Minibinder design against a nuclear transport factor 2 family protein

The target is a nuclear transport factor 2 family protein from an unclassified Paraburkholderia.

Its sequence, which may be one domain of the protein: MSEATAICELATRFFDAIETGNVQDVEACFSHDAVVWHNFDDLEQHWTKIVPTLAGMIERISDRRYSNRRLVPFSGGFVQQHLLSGVRKDGVRVSLTAALIAEVKDNRITRIDEYIDSAQIPAFLVQV

The starting design, a 64-residue minibinder: SFKEKIIKEAEKTPDGEAKKLYEKLAENINGPEFISLLNELRDKYGDKPPDIVEELIDWVSGIQ

A model of the two together, with the target as the first chain:
């Protein structure tokens, strides 16, 4: 299997796992020291902090879909652009656009740099 | 609610910049300034912000 094919399969597994709510499969995609960074707060957070917060999003937002995926592998990583959408507990569908750059080593994600349209974040945060 | 928790934290915060930020944050919980206000509050506390600030940071960090 080529490096590019393996990287694309890893990226697909990662986002498909979030769509299905399989937190264990999300965890399995990370390396031991993997970090996630978001443009909106400029924080590097270890995956062990990110995964529980992602599980919280999975609980709050149903029918999650990563659509319009533009996945481009490169040596040691991938870029993906997508639309994330889902349904809040009050029935409202919300969406945001994102692009991310991931680093990959030994078929595990070692870093995600994610750029999100921060104007779209508040709609996801509404507590019902 | 988060708004109620933020207001309670503002009430126990001494008059000054941080208290004003909590008040603005509560008024902007669903608005375009929310993220920038949260970041500004976080930056005032360094390593150990109040629980509500950590809870809000965690809430936004779950978006991938």
């Amino acid at each position: 299997m080529s490096e590019a094919t393996a990287i694309c399969e890893l990226a697909t597994r990662f986002f498909d796992a979030i769509e299905t709510g399989n937190v264990q499969d999300v965890e399995a995609c990370f390396s031991h020291d993997a970090v996630v960074w978001h443009n909106f707060d400029d924080l590097e957070q270890h995956w062990t902090k990110i995964v529980p917060t992602l599980a919280g999003m999975i609980e709050r937002i149903s029918d999650r879909r990563y659509s319009n995926r533009r996945l481009v592998p490169f040596s040691g990583g991938f870029v993906q652009q997508h639309l994330l959408s889902g349904v809040r507990k009050d029935g409202v569908r919300v969406s945001l656009t994102a692009a991310l750059i991931a680093e990959v080593k030994d078929n595990r994600i070692t870093r995600i740099d994610e750029y999100i349209d921060s104007a779209q974040i508040p709609a996801f945060l509404v507590q019902v | 609610s988060f708004k109620e928790k933020i207001i309670k934290e503002a009430e126990k915060t001494p008059d000054g910049e941080a208290k004003k930020l909590y008040e603005k944050l509560a008024e902007n919980i669903n608005g375009p300034e929310f993220i920038s206000l949260l970041n500004e509050l976080r930056d005032k506390y360094g390593d150990k912000p109040p629980d509500i600030v950590e809870e809000l940071i965690d809430w936004v960090s779950g978006i991938q």

The site on the target combines helix residues (including Phe14, Lys49, Thr53, Ile121 and Leu125), strand residues (including His38, Tyr66 and Ile116) and loop residues (including Phe40, Asp41, Leu43, Gln45 and Gln127). The starting binder meets it mainly through helix 3, helix 4 and its C-terminal tail.

All structures and effects on binding described here come from computation, and none has been measured. Every mutation is in the binder, and each variant is built from and compared with the current lead, initially the starting design.

Variant 1. What does Asn39Phe, in helix 3, do? Prediction: The modelled interaction gets weaker. Asn39 hydrogen-bonds to the backbone of target Phe40 and rests against target Asp41. A phenyl ring cannot supply that bond, which may explain the loss, although the variant cannot be placed reliably on the target. The starting design remains the current lead.

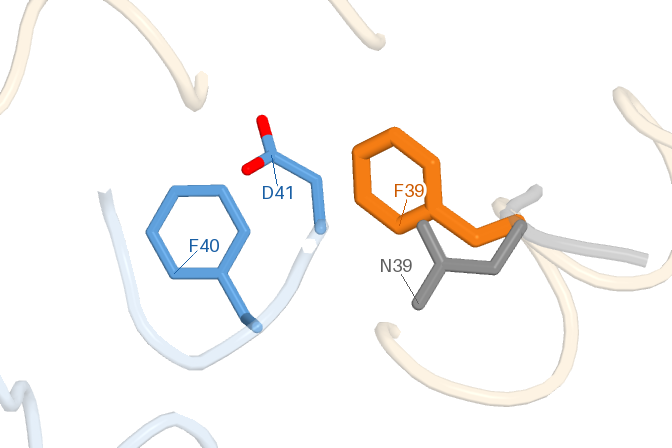
Asn39Phe with target Phe40 and Asp41, showing the old side chain in gray, the new one in orange and target residues in blue. The close-ups each come from a single predicted structure, whose polar contacts are dashed; the text follows the consensus of the predictions, so the two can differ.

Variant 2. How does the binder fare with Ser1Asp at the N-terminus, Phe2Tyr in helix 1, Gly31Gln in a loop and Arg42Phe in helix 3? Prediction: Predicted binding is reduced, and the set is dropped. In the current lead, Ser1 and Phe2 meet target Gln127, Gly31 grazes target Pro122, and Arg42 hydrogen-bonds to the backbone of target Asp41. Losing arginine's donor groups is one possible cause, but the new contacts are uncertain and no mutation is isolated.

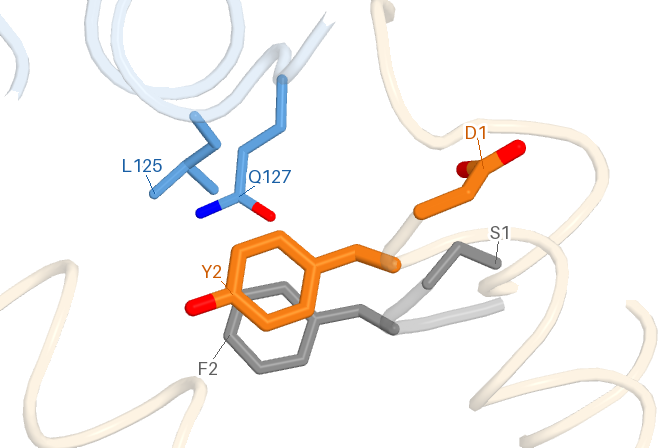
Phe2Tyr and Ser1Asp with target Leu125 and Gln127.

Variant 3. What follows from Phe2Lys alone, in helix 1? Prediction: Predicted binding is essentially unchanged. Phe2 lies against target Gln127 and makes a backbone hydrogen bond to it, whereas lysine only brushes it. Binder Ile63 also loses contact with target Ile121. The ring seems to contribute little here, but the current lead keeps it.

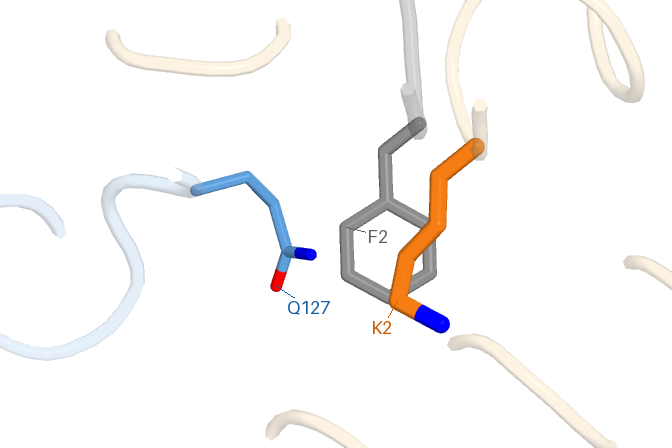
Phe2Lys with target Gln127.

Variant 4. What is the effect of Asp58Gln, in helix 4? Prediction: The mutation is predicted to be about neutral and is not kept. Both side chains sit against target Thr53. Glutamine adds a hydrogen bond to target Gln45, while binder Ile63 loses its packing with target Ile121, so gain and loss may cancel.

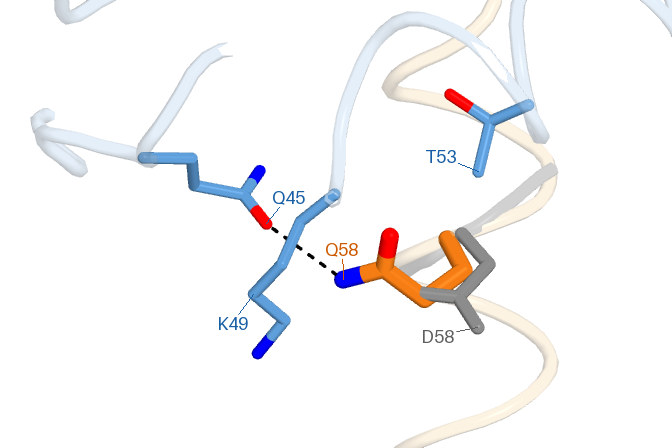
Asp58Gln with target Gln45, Lys49 and Thr53.

Variant 5. What happens when Ser1Ala and the loop mutation Asn30His join Arg42Leu in helix 3 and Ile57Val in helix 4? Prediction: Predicted binding is weaker, so the current lead stands. Ser1, Asn30 and Ile57 only skim the target, whereas Arg42 bonds to target Asp41 and lies along target Leu43. Leucine cannot form that hydrogen bond, but with four mutations and no dependable model of the complex, this explanation is tentative.

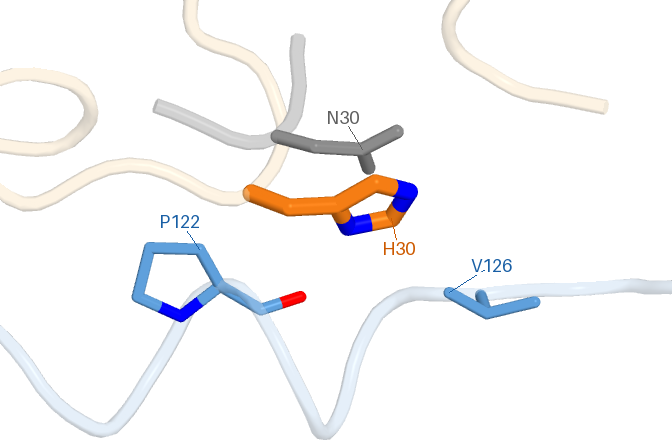
Asn30His with target Pro122 and Val126.

Variant 6. How do Phe2Leu, the helix 4 mutations Asp58Glu and Ser61Asp, and the C-terminal Gln64Lys act together? Prediction: The set is predicted to be strongly deleterious and is discarded. In the current lead, Ser61 hydrogen-bonds to target Gln45, while Gln64 bonds to target His38 and Tyr66 and touches target Leu54. Both positions become charged, which could be costly if they are shielded from water. The variant's placement is unresolved, and no single mutation can be blamed.

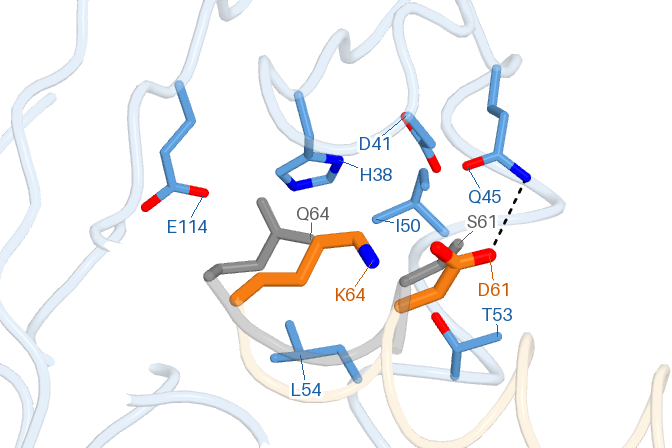
Gln64Lys and Ser61Asp with target residues including His38, Gln45, Thr53 and Leu54.

Variant 7. What does Tyr22Leu, in helix 2, do? Prediction: Predicted binding is improved, and this variant becomes the current lead. Neither side chain makes lasting contact with the target, though binder Ser61 now settles against target Thr53. The contacts at position 22 do not explain the gain, which may come indirectly from how the binder's helices fit together.

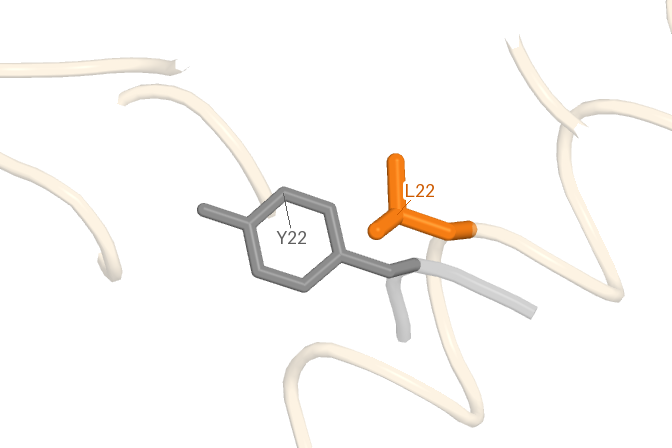
Tyr22Leu, with no target residue near enough to be drawn.

Variant 8. What comes of pairing Val60Thr in helix 4 with Ile63Asn in the tail? Prediction: The modelled interaction gets much weaker, and the pair is not adopted. Val60 nestles among target Phe40, Ile121 and Leu125. Ile63 contacts target Ile121 and Phe124, and its backbone bonds to target His38. Both mutations bring polar groups to a hydrophobic surface, but their separate effects are unknown and no trustworthy bound structure emerges.

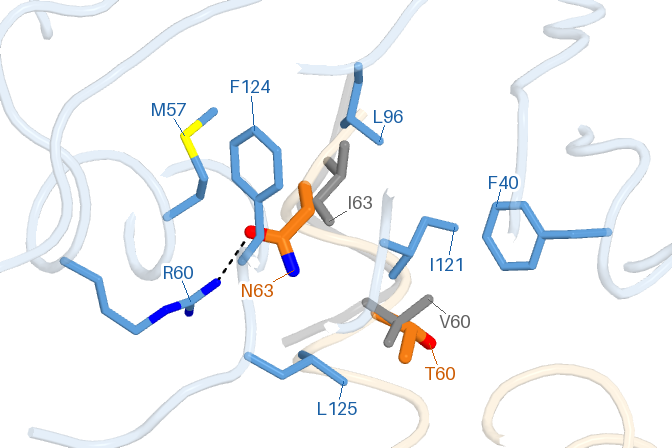
Ile63Asn and Val60Thr with target residues including Phe40, Ile121, Phe124 and Leu125.

Variant 9. How does the binder respond to Ile29Gln in a loop, Ile35Thr in helix 3, Val60Ala in helix 4 and Gln64Arg in the tail? Prediction: Predicted binding is greatly reduced, and none is kept. Ile29 only grazes target Pro122, but Ile35 and Val60 both cover target Phe40 and Ile121. Smaller side chains may leave that patch underpacked, and arginine may fit poorly at position 64. Both ideas are inferences, since the new binding geometry is uncertain.

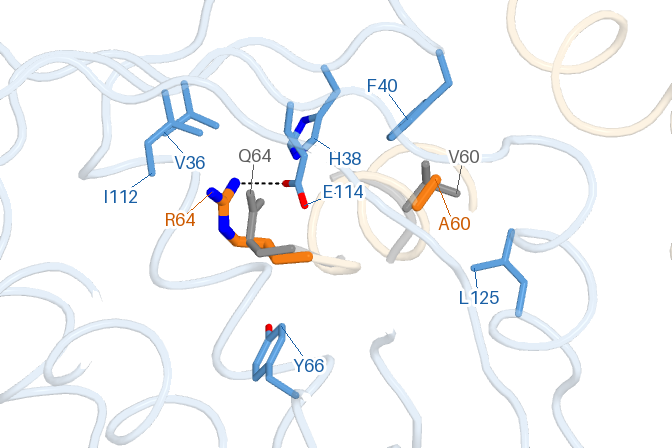
Gln64Arg and Val60Ala with target residues including His38, Phe40, Tyr66 and Leu125.

Variant 10. What is the effect of Gln64Ile alone, at the C-terminus? Prediction: Predicted binding is stronger, and Ile64 joins the current lead. Isoleucine gives up glutamine's hydrogen bond to target His38 and its contact with target Leu54. It presses against target Phe14 instead and keeps the backbone bond to target Tyr66. Binder Ser61 loses its contact with target Thr53. Nonpolar packing against the aromatic ring apparently outweighs these losses.

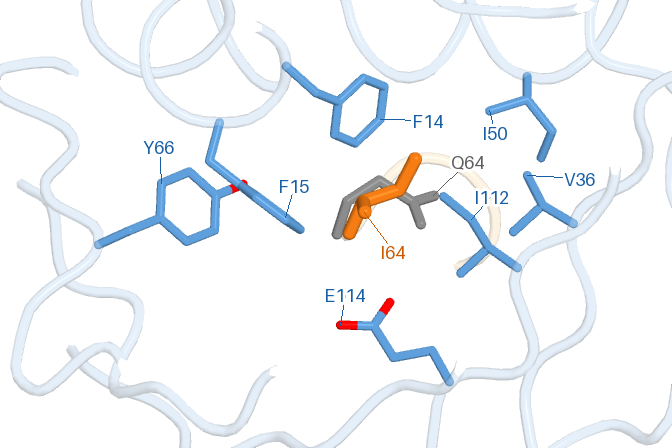
Gln64Ile with target residues including Phe14, Phe15, Ile50 and Tyr66.

Variant 11. What happens with the loop mutation Gly31Ser plus Ile52Val, Val53Ile and Val60Pro in helix 4? Prediction: The combination is predicted to be deleterious and is set aside. Position 31 still skims target Pro122, and positions 52 and 53 stay off the interface. Pro60 retains contact with target Phe40 and adds target Ile121, but binder Asp58 no longer leans on target Thr53. Proline lacks a backbone NH and may distort the helix, although its effect is not isolated.

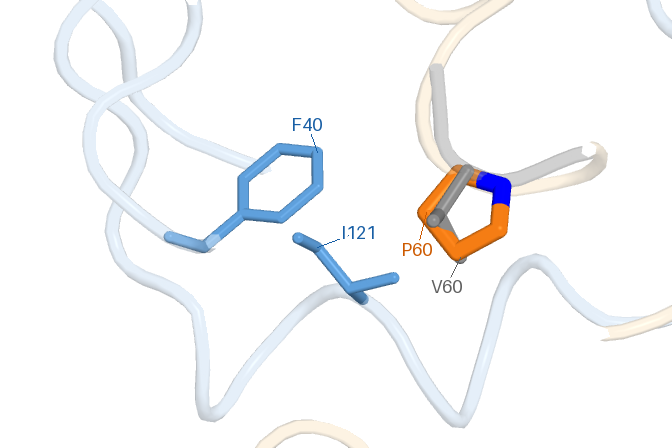
Val60Pro with target Phe40 and Ile121.

Variant 12. How do Asn39Gln in helix 3 and Ile64Leu in the tail fare? Prediction: Predicted binding is far weaker, leaving the current lead in place. Gln39 preserves the contacts with target Phe40 and Asp41. Leu64 still meets target Phe14 but loses the backbone bond to target Tyr66, while binder Phe2 gains one to target Gln127. Leucine's different branching may displace the tail, though the longer side chain at position 39 could also contribute.

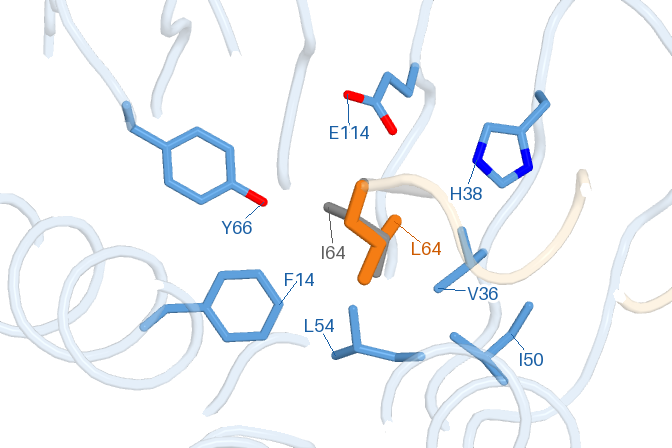
Ile64Leu with target residues including Phe14, His38 and Tyr66.

Variant 13. What do Ile57Met and Val60Thr, both in helix 4, do together? Prediction: The modelled interaction gets stronger, and both are carried forward. Met57 loses isoleucine's faint contact with target Leu43, while Thr60 keeps target Phe40 and adds target Leu125. Binder Ser61 switches its hydrogen bond from target Gln45 to Thr53, and binder Gly62 and Phe2 gain backbone bonds to target Thr53 and Gln127, respectively. The helix end may be better seated, though neither mutation can take sole credit. Threonine's acceptance here points to Ile63Asn as the likelier problem in variant 8.

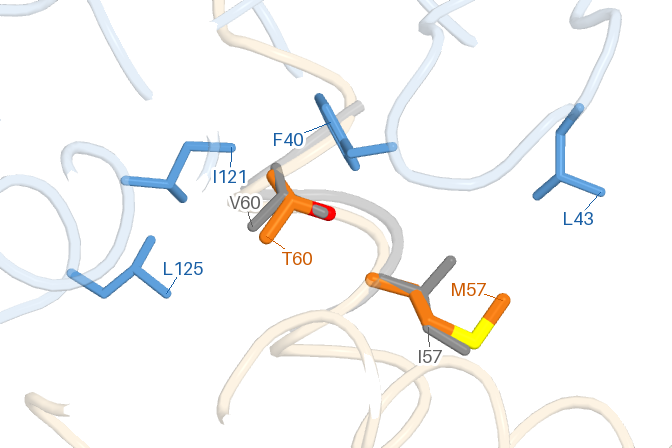
Val60Thr and Ile57Met with target Phe40, Leu43, Ile121 and Leu125.

Variant 14. What results from the loop mutation Ile29Val with Ile52Val, Val53Ile and Glu54Lys in helix 4? Prediction: The set is predicted to be beneficial, and all four enter the current lead. Position 29 still only brushes target Pro122, and the others make no persistent target contact before or after. Neighbouring binder Glu55 gains a hydrogen bond to target Gln127, suggesting an indirect effect. Because Ile52Val and Val53Ile also occur in variant 11, that loss more probably arises from Val60Pro or Gly31Ser.

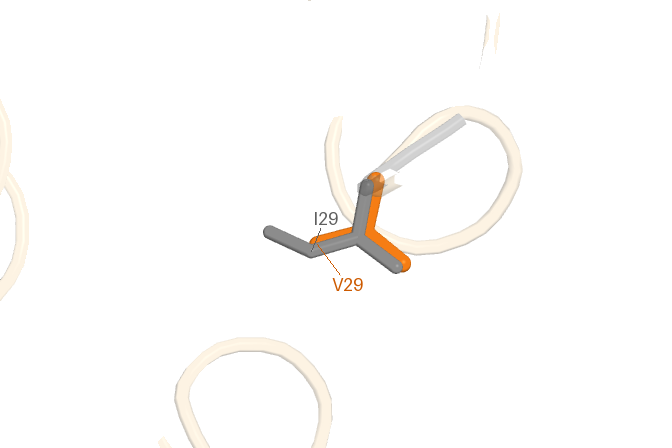
Ile29Val, with no target residue close enough to appear.

Variant 15. What does Asn30Val, in the loop before helix 3, do? Prediction: Predicted binding is reduced, so Asn30 stays. Asparagine lightly touches target Pro122, and valine lightly touches both target Pro122 and Val126. These marginal contacts do not account for the result. A beta-branched residue may suit the loop's shape less well.

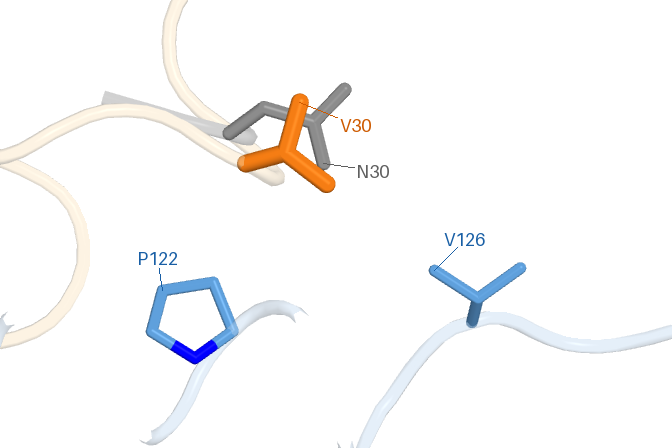
Asn30Val with target Pro122 and Val126.

Variant 16. How does the binder fare with Arg42Tyr in helix 3 and Glu55Met in helix 4? Prediction: The modelled interaction gets weaker, and neither is retained. Tyr42 lacks arginine's bond to the backbone of target Asp41 and scarcely reaches target Leu43. Met55 loses the bond to target Gln127. Binder Phe2 also loses its bond to that residue while gaining contact with target Val126, and a salt bridge between binder Asp58 and target Lys49 disappears. The lost polar links probably matter, but the two mutations cannot be separated.

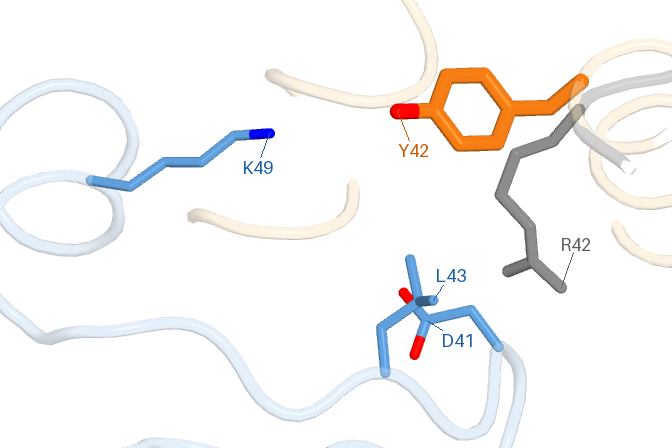
Arg42Tyr with target Asp41, Leu43 and Lys49.

Variant 17. What follows from Leu56Glu and Asp58Asn, both in helix 4? Prediction: Predicted binding is much weaker, and the pair is rejected. Glu56 presses against target Leu125, which leucine only grazes. Asn58 still meets target Thr53 but cannot form the salt bridge with target Lys49. Binder Phe2 loses its packing with target Leu125 and its bond to target Gln127, binder Trp59 trades target Gln127 for target Met57, and binder Ser61 regains target Gln45. Since removing the charge at position 58 is about neutral in variant 4, albeit in an earlier design, a carboxylate against a hydrophobic side chain may be the larger cost.

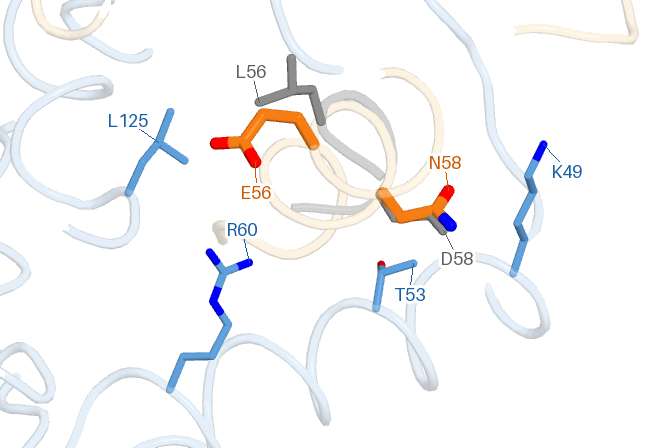
Asp58Asn and Leu56Glu with target Lys49, Thr53, Arg60 and Leu125.

Variant 18. What is the effect of Asn39Glu, in helix 3? Prediction: The mutation is predicted to be highly deleterious, and Asn39 stays. Glutamate still lies against target Asp41 but loses the hydrogen bond to the backbone of target Phe40, and binder Glu55 loses its bond to target Gln127. Like phenylalanine in variant 1, glutamate has no side-chain donor, and its charge probably repels the nearby aspartate.

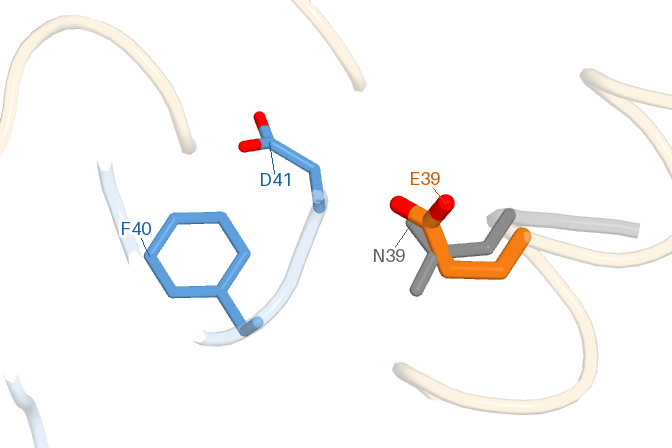
Asn39Glu with target Phe40 and Asp41.

The best design overall is variant 14, which carries Tyr22Leu, Ile29Val, Ile52Val, Val53Ile, Glu54Lys, Ile57Met, Val60Thr and Gln64Ile. Its predicted binding is far stronger than that of the starting design, and its interface is modelled with confidence.

Its sequence: SFKEKIIKEAEKTPDGEAKKLLEKLAENVNGPEFISLLNELRDKYGDKPPDVIKELMDWTSGII

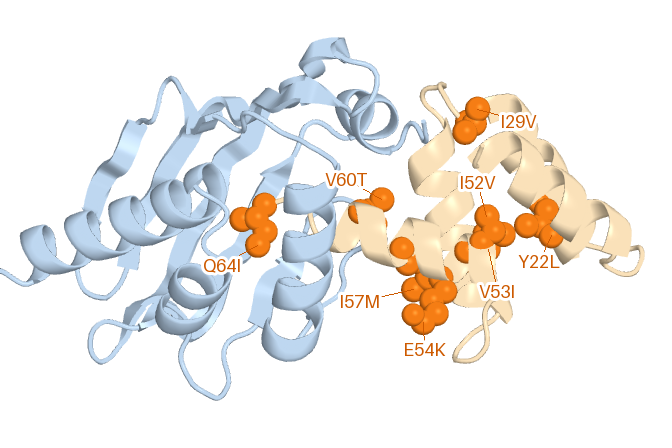
The whole final complex, with the target in pale blue, the binder in pale orange and side chains that differ from the start as orange spheres.

The predictions favor a binder that covers the target's hydrophobic surface. Binder Phe34, Ile35, Trp59, Thr60 and Ile63 together cover the region around target Phe40, Ile121 and Leu125, with a small beta-branched side chain suiting position 60. At binder position 64, isoleucine is preferred, reaching target Phe14 while preserving the backbone bond to target Tyr66.

Around this core, the predictions favor well-matched polar groups: binder Asn39 and Arg42 for the backbones of target Phe40 and Asp41, binder Ser61 and Gly62 for target Thr53, and binder Glu55 and Asp58 for target Gln127 and Lys49. Positions away from the interface also deserve attention, as binder Leu22 shows.

They argue against phenylalanine or glutamate at binder position 39 and valine at 30. With less certainty, because the evidence comes from combined mutations, they also disfavor replacing Arg42, placing glutamate at 56, proline or alanine at 60, or asparagine at 63, and ending the chain with leucine or a positively charged side chain.